A nanobody against a bacterial DUF493 protein

A tyrosine on one of the helices was the landmark of the site on this bacterial DUF493 domain-containing protein. The starting nanobody laid CDR3 against that ring and the N-terminal helix, while CDR1, CDR2 and the framework met the loop and strand following that helix. All structures and effects described here came from computation, with nothing measured at the bench.

Target sequence: MDEKKLNQLKAVLDETMEWPSPYVFKFIVPVDQKESLIALVGDADVSFRPSKKGNYMSITVKKHLQSSEDVITIYLRVSSIEGIISL

Starting nanobody: QVQLVESGGGLVQPGGSLRLSCAASGITISDAYMGWYRQAPGKQRELVARSHTGGSPTYADSVKGRFTISRDNDKSTVYLQMNSLKPEDTAVYYCNILSIRGGYEHVVTSWGQGTQVTVSS

Co-folded model of the target and the binder:
């Protein structure tokens, strides 16, 4: 995880976004981590697409957020998932 | 390099309409946040409208029902249709892009130079 880039994202969001706002996260996770991701992102509109080989899932999370800190918090939470890729 | 070029500003009478365009180059807009902001003399820049990648557009309360943001991804262009214009809409209008790729690994933002909109009788 790159804290410098995460702080840069927060600064840009603070400059350009108004809150509350809809926000979209996209992830790739191992299939056995699906429920972990759902728990970590909380109350959200979540959709899934399995990989062709079935080892991974593409997950889109649409969530209405109150601040740029909420965005950062989600990234920090999901970083605990081994094998996660943020898109 | 990312460049945004606004056009379509001008002088218009109250009740009139204008359509602003913002052409983007050097970047794909299909999964970017695109926004229109405005700044009147002596005032802070304010959000007018934002086109989201995953939701309905956001509008400032002062323009709801009168302004419509839209985009044409094939032309890399975002539009602001401004109807029922009022003198208080007079401002320089700016386009902004926010592109986030690889989660937070690549964050790109850019502003246009602005286009003047003047609403006067």
């Amino acid at each position: 995880m790159d804290e410098k880039k995460l702080n840069q994202l927060k600064a840009v969001l603070d400059e350009t976004m108004e809150w509350p706002s809809p926000y979209v996260f996209k992830f790739i996770v191992p299939v056995d981590q699906k429920e972990s991701l759902i728990a970590l992102v909380g109350d959200a509109d979540v959709s899934f697409r399995p990989s062709k080989k079935g080892n991974y899932m593409s997950i889109t999370v649409k969530k209405h957020l109150q601040s740029s800190e909420d965005v950062i918090t989600i990234y920090l939470r999901v970083s605990s998932i081994e094998g996660i890729i943020s898109l | 390099q990312v460049q945004l070029v606004e056009s379509g500003g001008g002088l218009v009478q109250p009740g009139g309409s204008l359509r602003l365009s913002c052409a983007a180059s050097g970047i794909t807009i299909s999964d970017a946040y695109m926004g229109w902001y405005r700044q009147a003399p002596g005032k802070q820049r304010e959000l007018v409208a934002r086109s989201h990648t995953g939701g309905s557009p956001t509008y400032a309360d002062s323009v709801k029902g009168r302004f419509t943001i839209s985009r044409d991804n094939d032309k890399s262009t975002v539009y602001l249709q401004m109807n029922s214009l009022k003198p208080e809409d007079t401002a320089v209008y700016y386009c902004n892009i926010l592109s986030i790729r690889g989660g937070y690994e690549h964050v790109v933002t850019s502003w246009g130079q602005g286009t003047q909109v003047t609403v006067s009788s």

Numbering is sequential along each chain and follows no antibody scheme. Every mutation was in the nanobody, and each design was compared with the reference, the best design up to that point, beginning with the starting sequence.

Design 1. Mutating tyrosine 33 to tryptophan, glycine 55 to leucine and tyrosine 104 to tryptophan was predicted to improve binding. In CDR1, Trp33 kept the contact with target Tyr23 and added Met17. In CDR2, Leu55 covered target Pro22, Tyr23, Val24 and Lys62, where glycine had made no lasting contact. In CDR3, Trp104 gave up the tyrosine's hydrogen bond to the backbone of target Asp2 but stayed against Lys5, Leu6, Leu9 and Tyr75. Nanobody Asp31 also gained a salt bridge to target Lys26. More buried nonpolar surface probably helped, and this design became the reference.

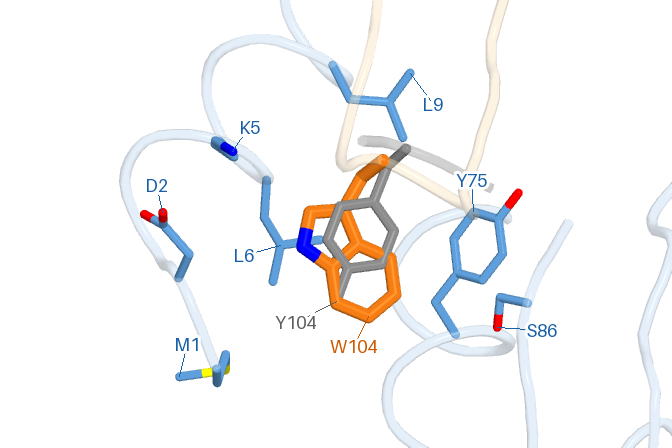
Tyrosine 104 to tryptophan, with the old side chain in gray, the new one in orange, and target residues including Lys5, Leu6, Leu9 and Tyr75 in blue. These views use one predicted model apiece and draw its polar contacts as dashes; some don't hold up in repeat predictions, and the text doesn't count them.

Design 2. With asparagine 96 to aspartate and leucine 98 to isoleucine, predicted affinity was much lower. Asn96 had grazed target Thr16, whereas aspartate made no steady contact, and residue 98 shifted from target Val12 to Thr16. Nanobody Tyr37 stopped packing against Thr16, and the salt bridge from Glu105 to target Lys5 broke. The new charge or the altered branching may have unsettled the fit along the helix.

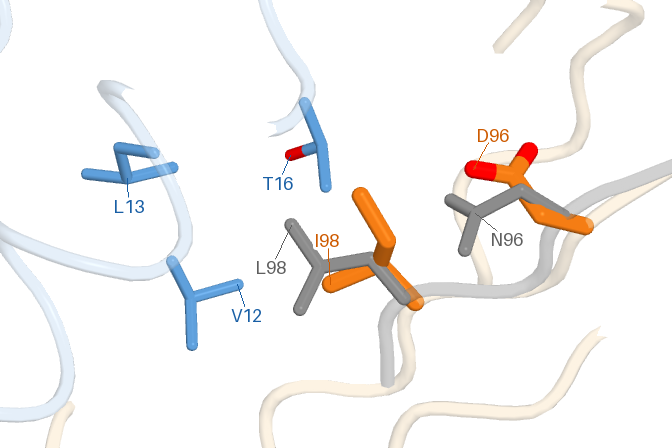
Leucine 98 to isoleucine and asparagine 96 to aspartate, near target Val12, Leu13 and Thr16.

Design 3. Changing aspartate 31 to asparagine and leucine 55 to arginine was expected to hurt binding badly. No reliable complex emerged, so the new contacts could not be read. Asparagine lacked the charge that had paired with target Lys26, and arginine would have brought a positive charge to a largely nonpolar patch beside target Lys62. Either could have been responsible.

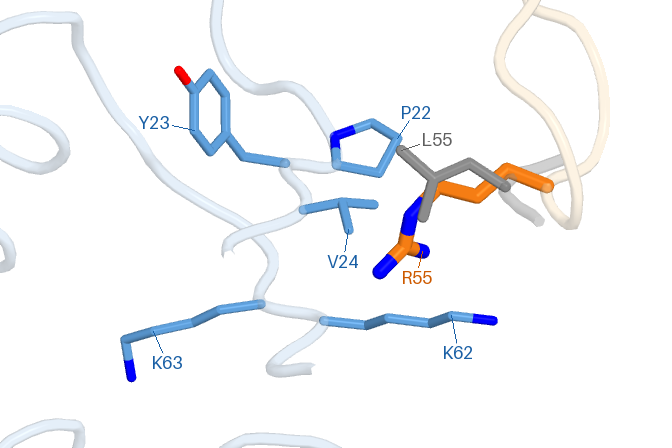
Leucine 55 to arginine, with target Pro22, Tyr23, Val24 and Lys62.

Design 4. The nanobody with glycine 54 to glutamine and leucine 55 to glutamate was predicted to bind far worse. Gln54 preserved the backbone hydrogen bond to target Lys62 and added packing against Val24. Glu55 still touched those residues but left target Pro22 and Tyr23. A carboxylate seemed a poor substitute for leucine over these rings, even with a lysine nearby.

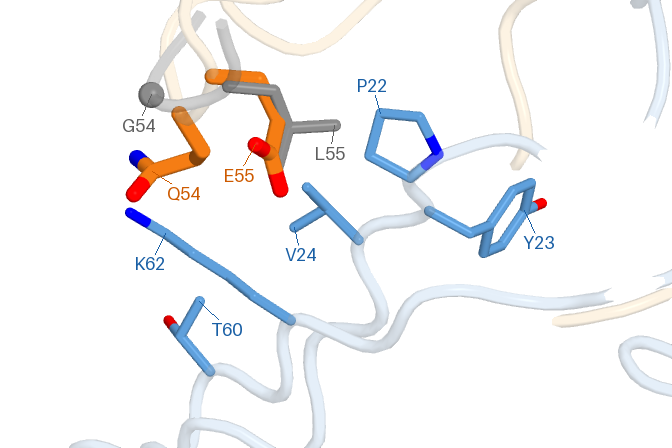
Leucine 55 to glutamate and glycine 54 to glutamine, with target Pro22, Tyr23, Val24 and Lys62.

Design 5. Arginine 101 to glycine, together with glutamate 105 to glycine, was predicted to impair binding. Arg101 had only brushed target Leu87, and that contact disappeared. Gly105 made a backbone hydrogen bond to target Lys5 in place of the salt bridge. Stripping both side chains offered the target less surface and may also have made CDR3 more flexible.

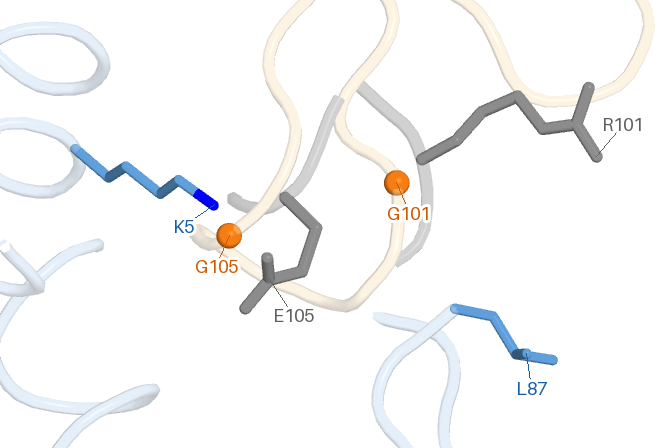
Glutamate 105 to glycine and arginine 101 to glycine, with target Lys5 and Leu87.

Design 6. Glycine 54 to tyrosine and glycine 103 to serine left predicted affinity essentially unchanged. Tyr54 kept the backbone bond to target Lys62, lay against Val24, Lys26 and Thr60, and hydrogen-bonded to Lys26. Ser103 traded glycine's backbone pairing with target Ser86 and Leu87 for a hydrogen bond to the Ile84 backbone. Gains and losses may have cancelled, and design 1 remained the reference.

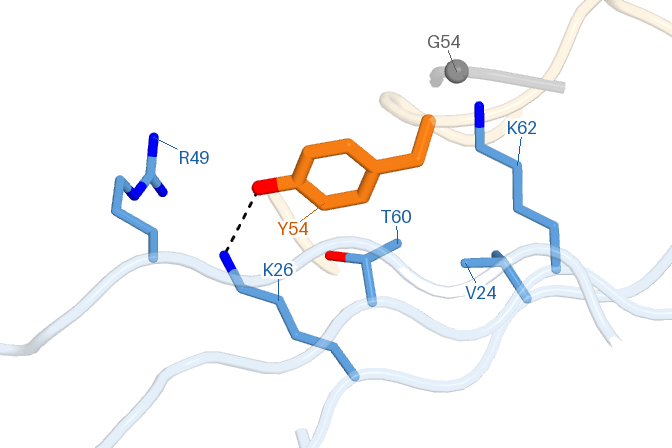
Glycine 54 to tyrosine, with target Val24, Lys26, Thr60 and Lys62.

Design 7. Reverting leucine 55 to glycine and tryptophan 104 to tyrosine lowered the predicted affinity. Residue 55 lost its hold on the target strand around Tyr23, while Tyr104 recovered its hydrogen bond to the backbone of target Asp2. Since Trp33 was still present, at least one of the other two mutations in design 1 had evidently contributed.

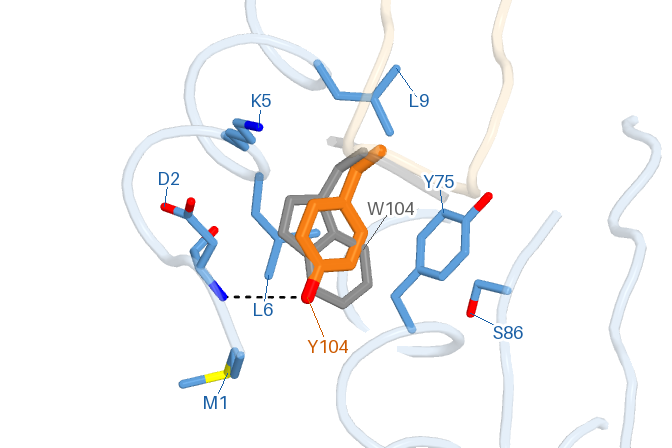
Tryptophan 104 to tyrosine, with target Asp2, Lys5, Leu6, Leu9 and Tyr75.

Design 8. Pairing leucine 55 to valine with tryptophan 104 to tyrosine was expected to hurt binding. Valine reached target Pro22 and Lys62 but missed Tyr23 and Val24, apparently too short to span the patch. Tyr104 again bonded to the target Asp2 backbone and also touched Met1, yet these additions did not rescue the pair.

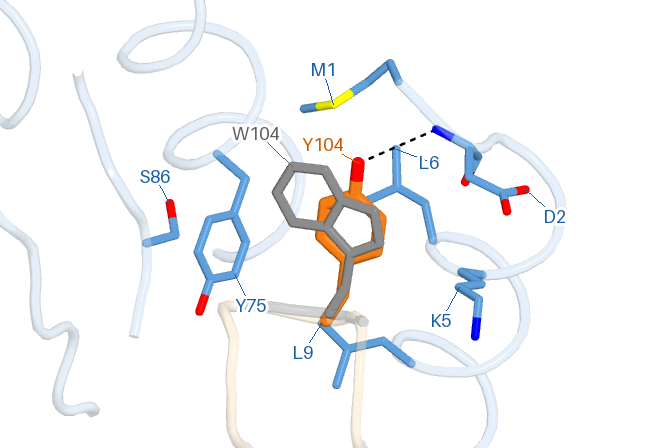
Tryptophan 104 to tyrosine, near target Met1, Asp2, Leu6 and Tyr75.

Design 9. Leucine 55 to lysine, glycine 102 to threonine and threonine 109 to valine were together predicted to impair binding severely. The nanobody could not be placed with confidence. Previously Gly102 had skimmed target Ser86 and Leu87, and Thr109 had rested on Val12. Lys55 was a natural suspect, as arginine and glutamate there had also accompanied large losses, but it was not tested alone.

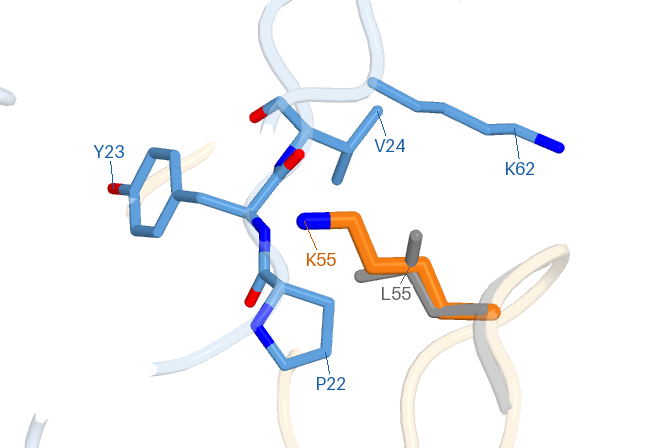
Leucine 55 to lysine, with the variant laid onto the earlier design's pose beside target Pro22, Tyr23, Val24 and Lys62.

Design 10. With glycine 54 to glutamine and threonine 109 to methionine, the nanobody was predicted to bind better. Gln54 added packing against target Val24 while keeping the backbone bond to Lys62. The long, flexible Met109 extended from target Val12 to Thr16, a turn further along the helix. Gln54 had made the same contacts in design 4, which pointed to Glu55 as the likely liability there. This design became the reference.

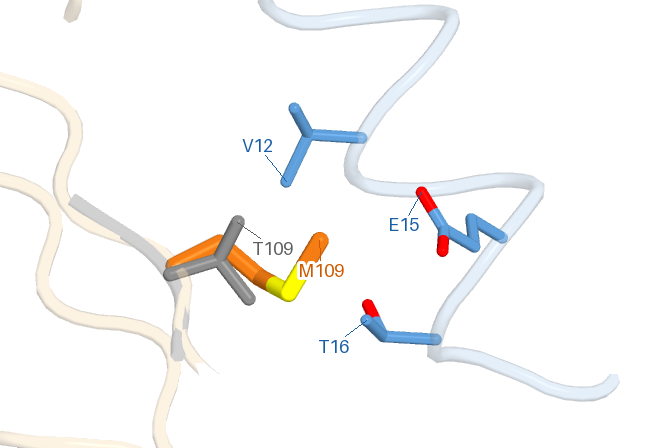
Threonine 109 to methionine, with target Val12, Glu15 and Thr16.

Design 11. Predicted affinity was lower after leucine 55 to isoleucine and methionine 109 to phenylalanine. Ile55 left the strand patch and only grazed target Thr16, while Phe109 lay on target Gln8 instead of Val12 and Thr16. Trp104 also lost target Lys5. Such displacements suggested that the whole nanobody had shifted, perhaps because the rigid ring could not lie where methionine had.

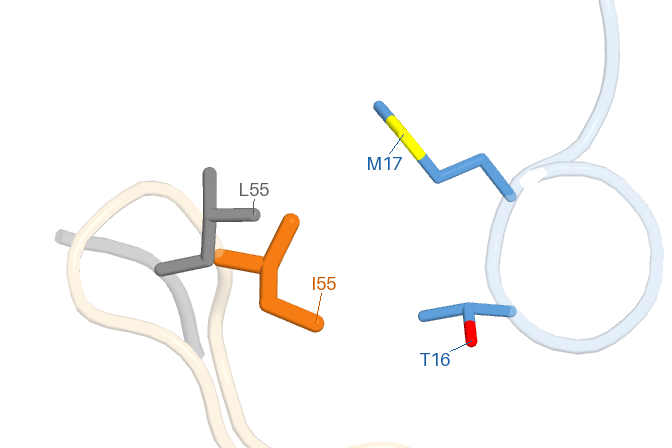
Leucine 55 to isoleucine, with the old binder laid onto the new pose near target Thr16 and Met17.

Design 12. The combination of leucine 55 to valine, tryptophan 104 to phenylalanine and methionine 109 to valine was predicted to bind worse. Val55 again missed target Tyr23 and Val24, and Val109 held target Val12 but lost Thr16. Phe104 touched the same residues as tryptophan, with a smaller ring. All three remained hydrophobic, so reduced reach and buried area were the likely cost.

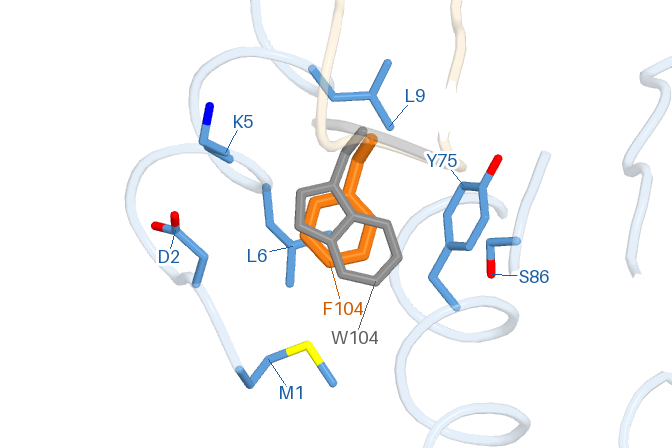
Tryptophan 104 to phenylalanine, with target Met1, Lys5, Leu6, Leu9 and Tyr75.

Design 13. Mutating glutamine 54 to tyrosine and glycine 103 to valine was expected to hurt binding. Tyr54 retained glutamine's contacts and added packing and a hydrogen bond with target Lys26. Val103 lost the backbone pairing with target Ser86 and Leu87 and touched only Tyr75 in return. That may have been too little compensation, although the two mutations were not separated.

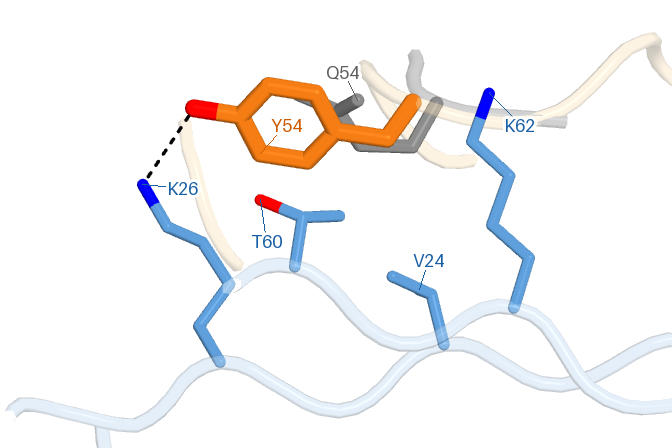
Glutamine 54 to tyrosine, with target Val24, Lys26 and Lys62.

Design 14. Glutamate 105 to tyrosine with methionine 109 to histidine gave a lower predicted affinity. Tyr105 gave up the salt bridge to target Lys5 and scarcely touched that residue. His109 kept target Val12 and Thr16 and added Glu15, but its polar ring may have suited the valine less well than methionine did.

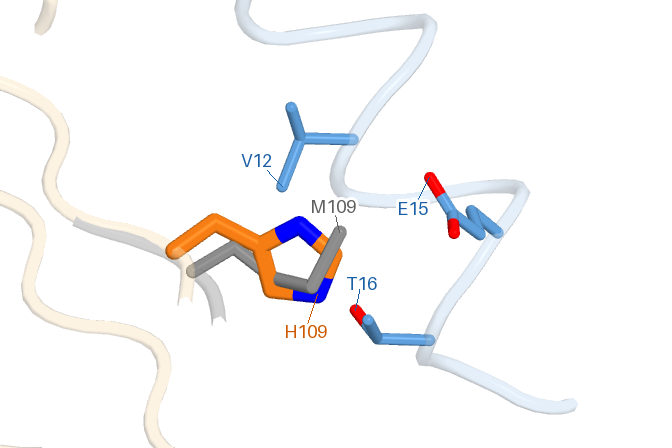
Methionine 109 to histidine, with target Val12, Glu15 and Thr16.

Design 15. Introducing tryptophan 33 to tyrosine, glutamine 54 to glycine and valine 107 to proline was predicted to impair binding greatly. No trustworthy pose was obtained. The reversions removed side chains that had covered target Met17, Tyr23 and Val24, and Val107 had rested on target Val12. Because the starting nanobody had docked with Tyr33 and Gly54, distortion of CDR3 by proline was a plausible cause.

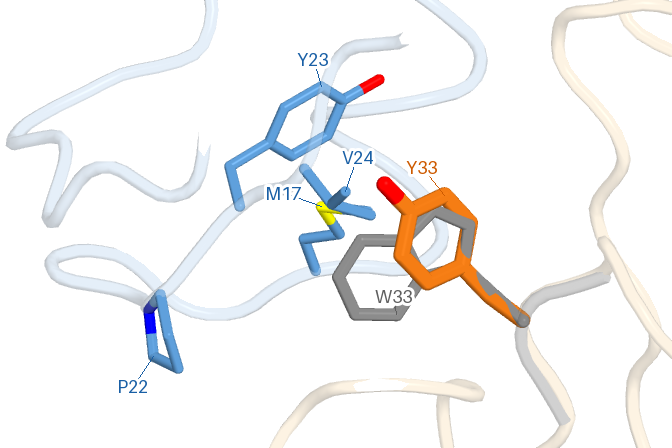
Tryptophan 33 to tyrosine, with the variant laid onto the earlier design's pose beside target Met17, Pro22, Tyr23 and Val24.

Design 16. A nanobody carrying leucine 55 to isoleucine and glycine 102 to threonine was predicted to bind worse. This time Ile55 stayed on target Pro22, Tyr23 and Val24, losing only Lys62. Thr102, like glycine, made just a glancing contact with target Ser86 and Leu87. These small differences did not clearly explain the loss, though both mutations added branching close to the backbone.

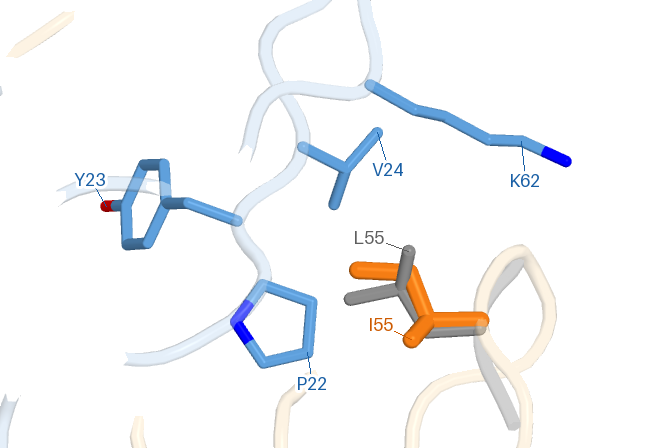
Leucine 55 to isoleucine, with target Pro22, Tyr23, Val24 and Lys62.

Design 17. With glycine 103 to phenylalanine and glutamate 105 to tyrosine, predicted affinity was much higher. Phe103 settled among target Phe27, Tyr75, Val78, Ser79, Ile84 and Ser86, apparently filling a largely hydrophobic pocket that serine and valine had been too small to fill. Backbone pairing with Ser86 passed to nanobody Gly102, and Trp104 gained target Leu76 and Ser79. Tyr105 replaced the salt bridge with packing against target Asp2 and Lys5 and a hydrogen bond to Asp2. Given its weak contact in design 14, it may have relied on Phe103 repositioning the loop. This design became the reference.

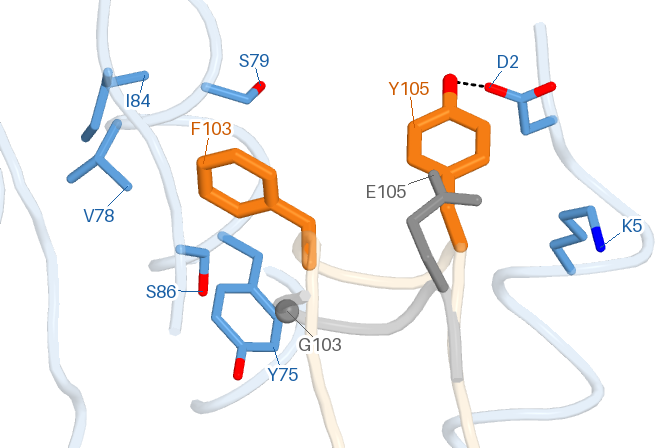
Glycine 103 to phenylalanine and glutamate 105 to tyrosine, with target Asp2, Lys5, Tyr75, Val78, Ser79, Ile84 and Ser86.

Design 18. Leucine 98 to isoleucine, valine 107 to leucine and methionine 109 to threonine were expected to hurt binding considerably. Ile98 added target Thr16 to its contact with Val12, and Leu107 spread from target Leu9 to Gln8 and Val12. Thr109 lost target Thr16, and nanobody Trp111 lost a hydrogen bond to target Glu15. The contacts alone did not account for so large a drop, but Ile98 had also featured in the large loss of design 2.

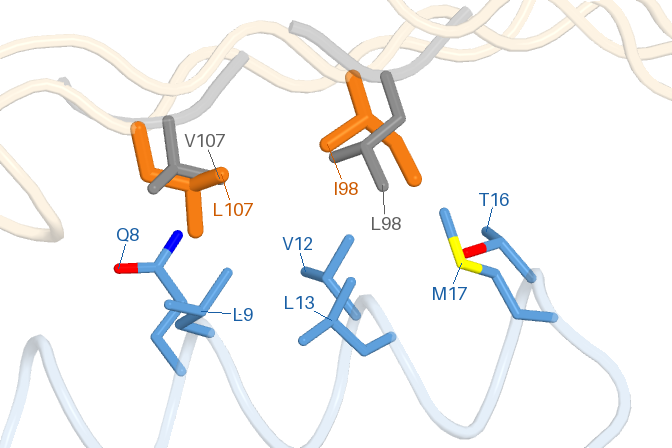
Valine 107 to leucine and leucine 98 to isoleucine, with target Gln8, Leu9, Val12 and Thr16.

Design 19. After glycine 102 to tyrosine, tryptophan 104 to phenylalanine and tyrosine 105 to lysine, the nanobody was predicted to bind much worse. Tyr102 kept the backbone bond to target Ser86 without adding packing. Phe104 picked up target Met1 and Leu9 but lost Asp2, Leu76 and Ser79. Lys105 lost the hydrogen bond to target Asp2 and hardly met Lys5, whose like charge may have repelled it.

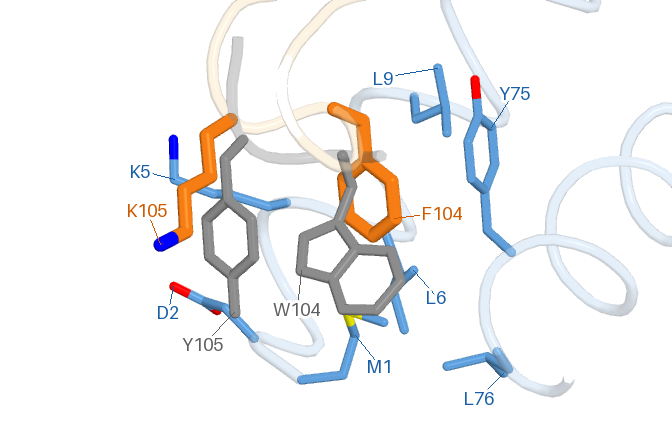
Tryptophan 104 to phenylalanine and tyrosine 105 to lysine, with target Asp2, Lys5, Leu6, Tyr75 and Leu76.

The best overall was design 17, which carried forward the mutations of designs 1 and 10. Its modelled interface was confident, and it was predicted to bind far better than the starting nanobody.

Final nanobody: QVQLVESGGGLVQPGGSLRLSCAASGITISDAWMGWYRQAPGKQRELVARSHTQLSPTYADSVKGRFTISRDNDKSTVYLQMNSLKPEDTAVYYCNILSIRGFWYHVVMSWGQGTQVTVSS

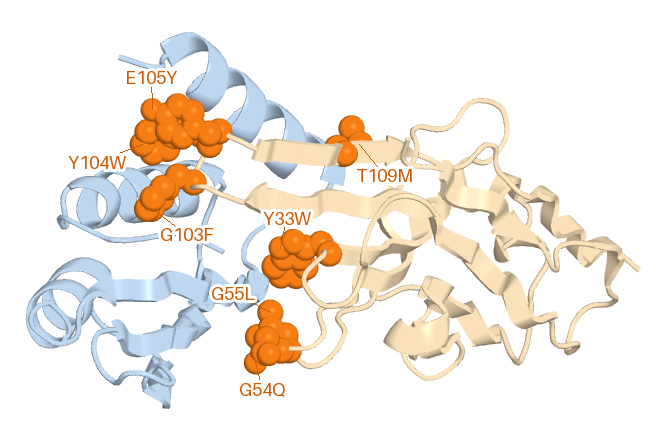
The final complex, with the target in pale blue, the nanobody in pale orange and the side chains that differ from the start as orange spheres.

The predictions favored large aromatics at the CDR3 tip: Phe103 in the target pocket around Phe27, Tyr75, Val78 and Ile84, Trp104 against target Leu6, Tyr75 and Leu76, and, in their company, Tyr105 beside target Asp2 and Lys5. Along the target's first helix, they favored aliphatic Leu98, Ile100 and Val107, with the longer Met109 spanning target Val12 and Thr16. Nanobody Tyr37 and Arg50 bonded to the backbone of that threonine, and Arg45 and Trp111 engaged target Glu15. On the strand side, the preferred set was Trp33 over target Met17 and Tyr23, Gln54 beside Val24, and Leu55 reaching from target Pro22 to Lys62.

The predictions disfavored designs with charged, shorter or beta-branched residues at nanobody position 55, isoleucine at 98, a smaller ring at 104, proline at 107, or short or ring-bearing replacements for Met109. Because mutations always came in groups, these preferences were inferences, firmest where they recurred.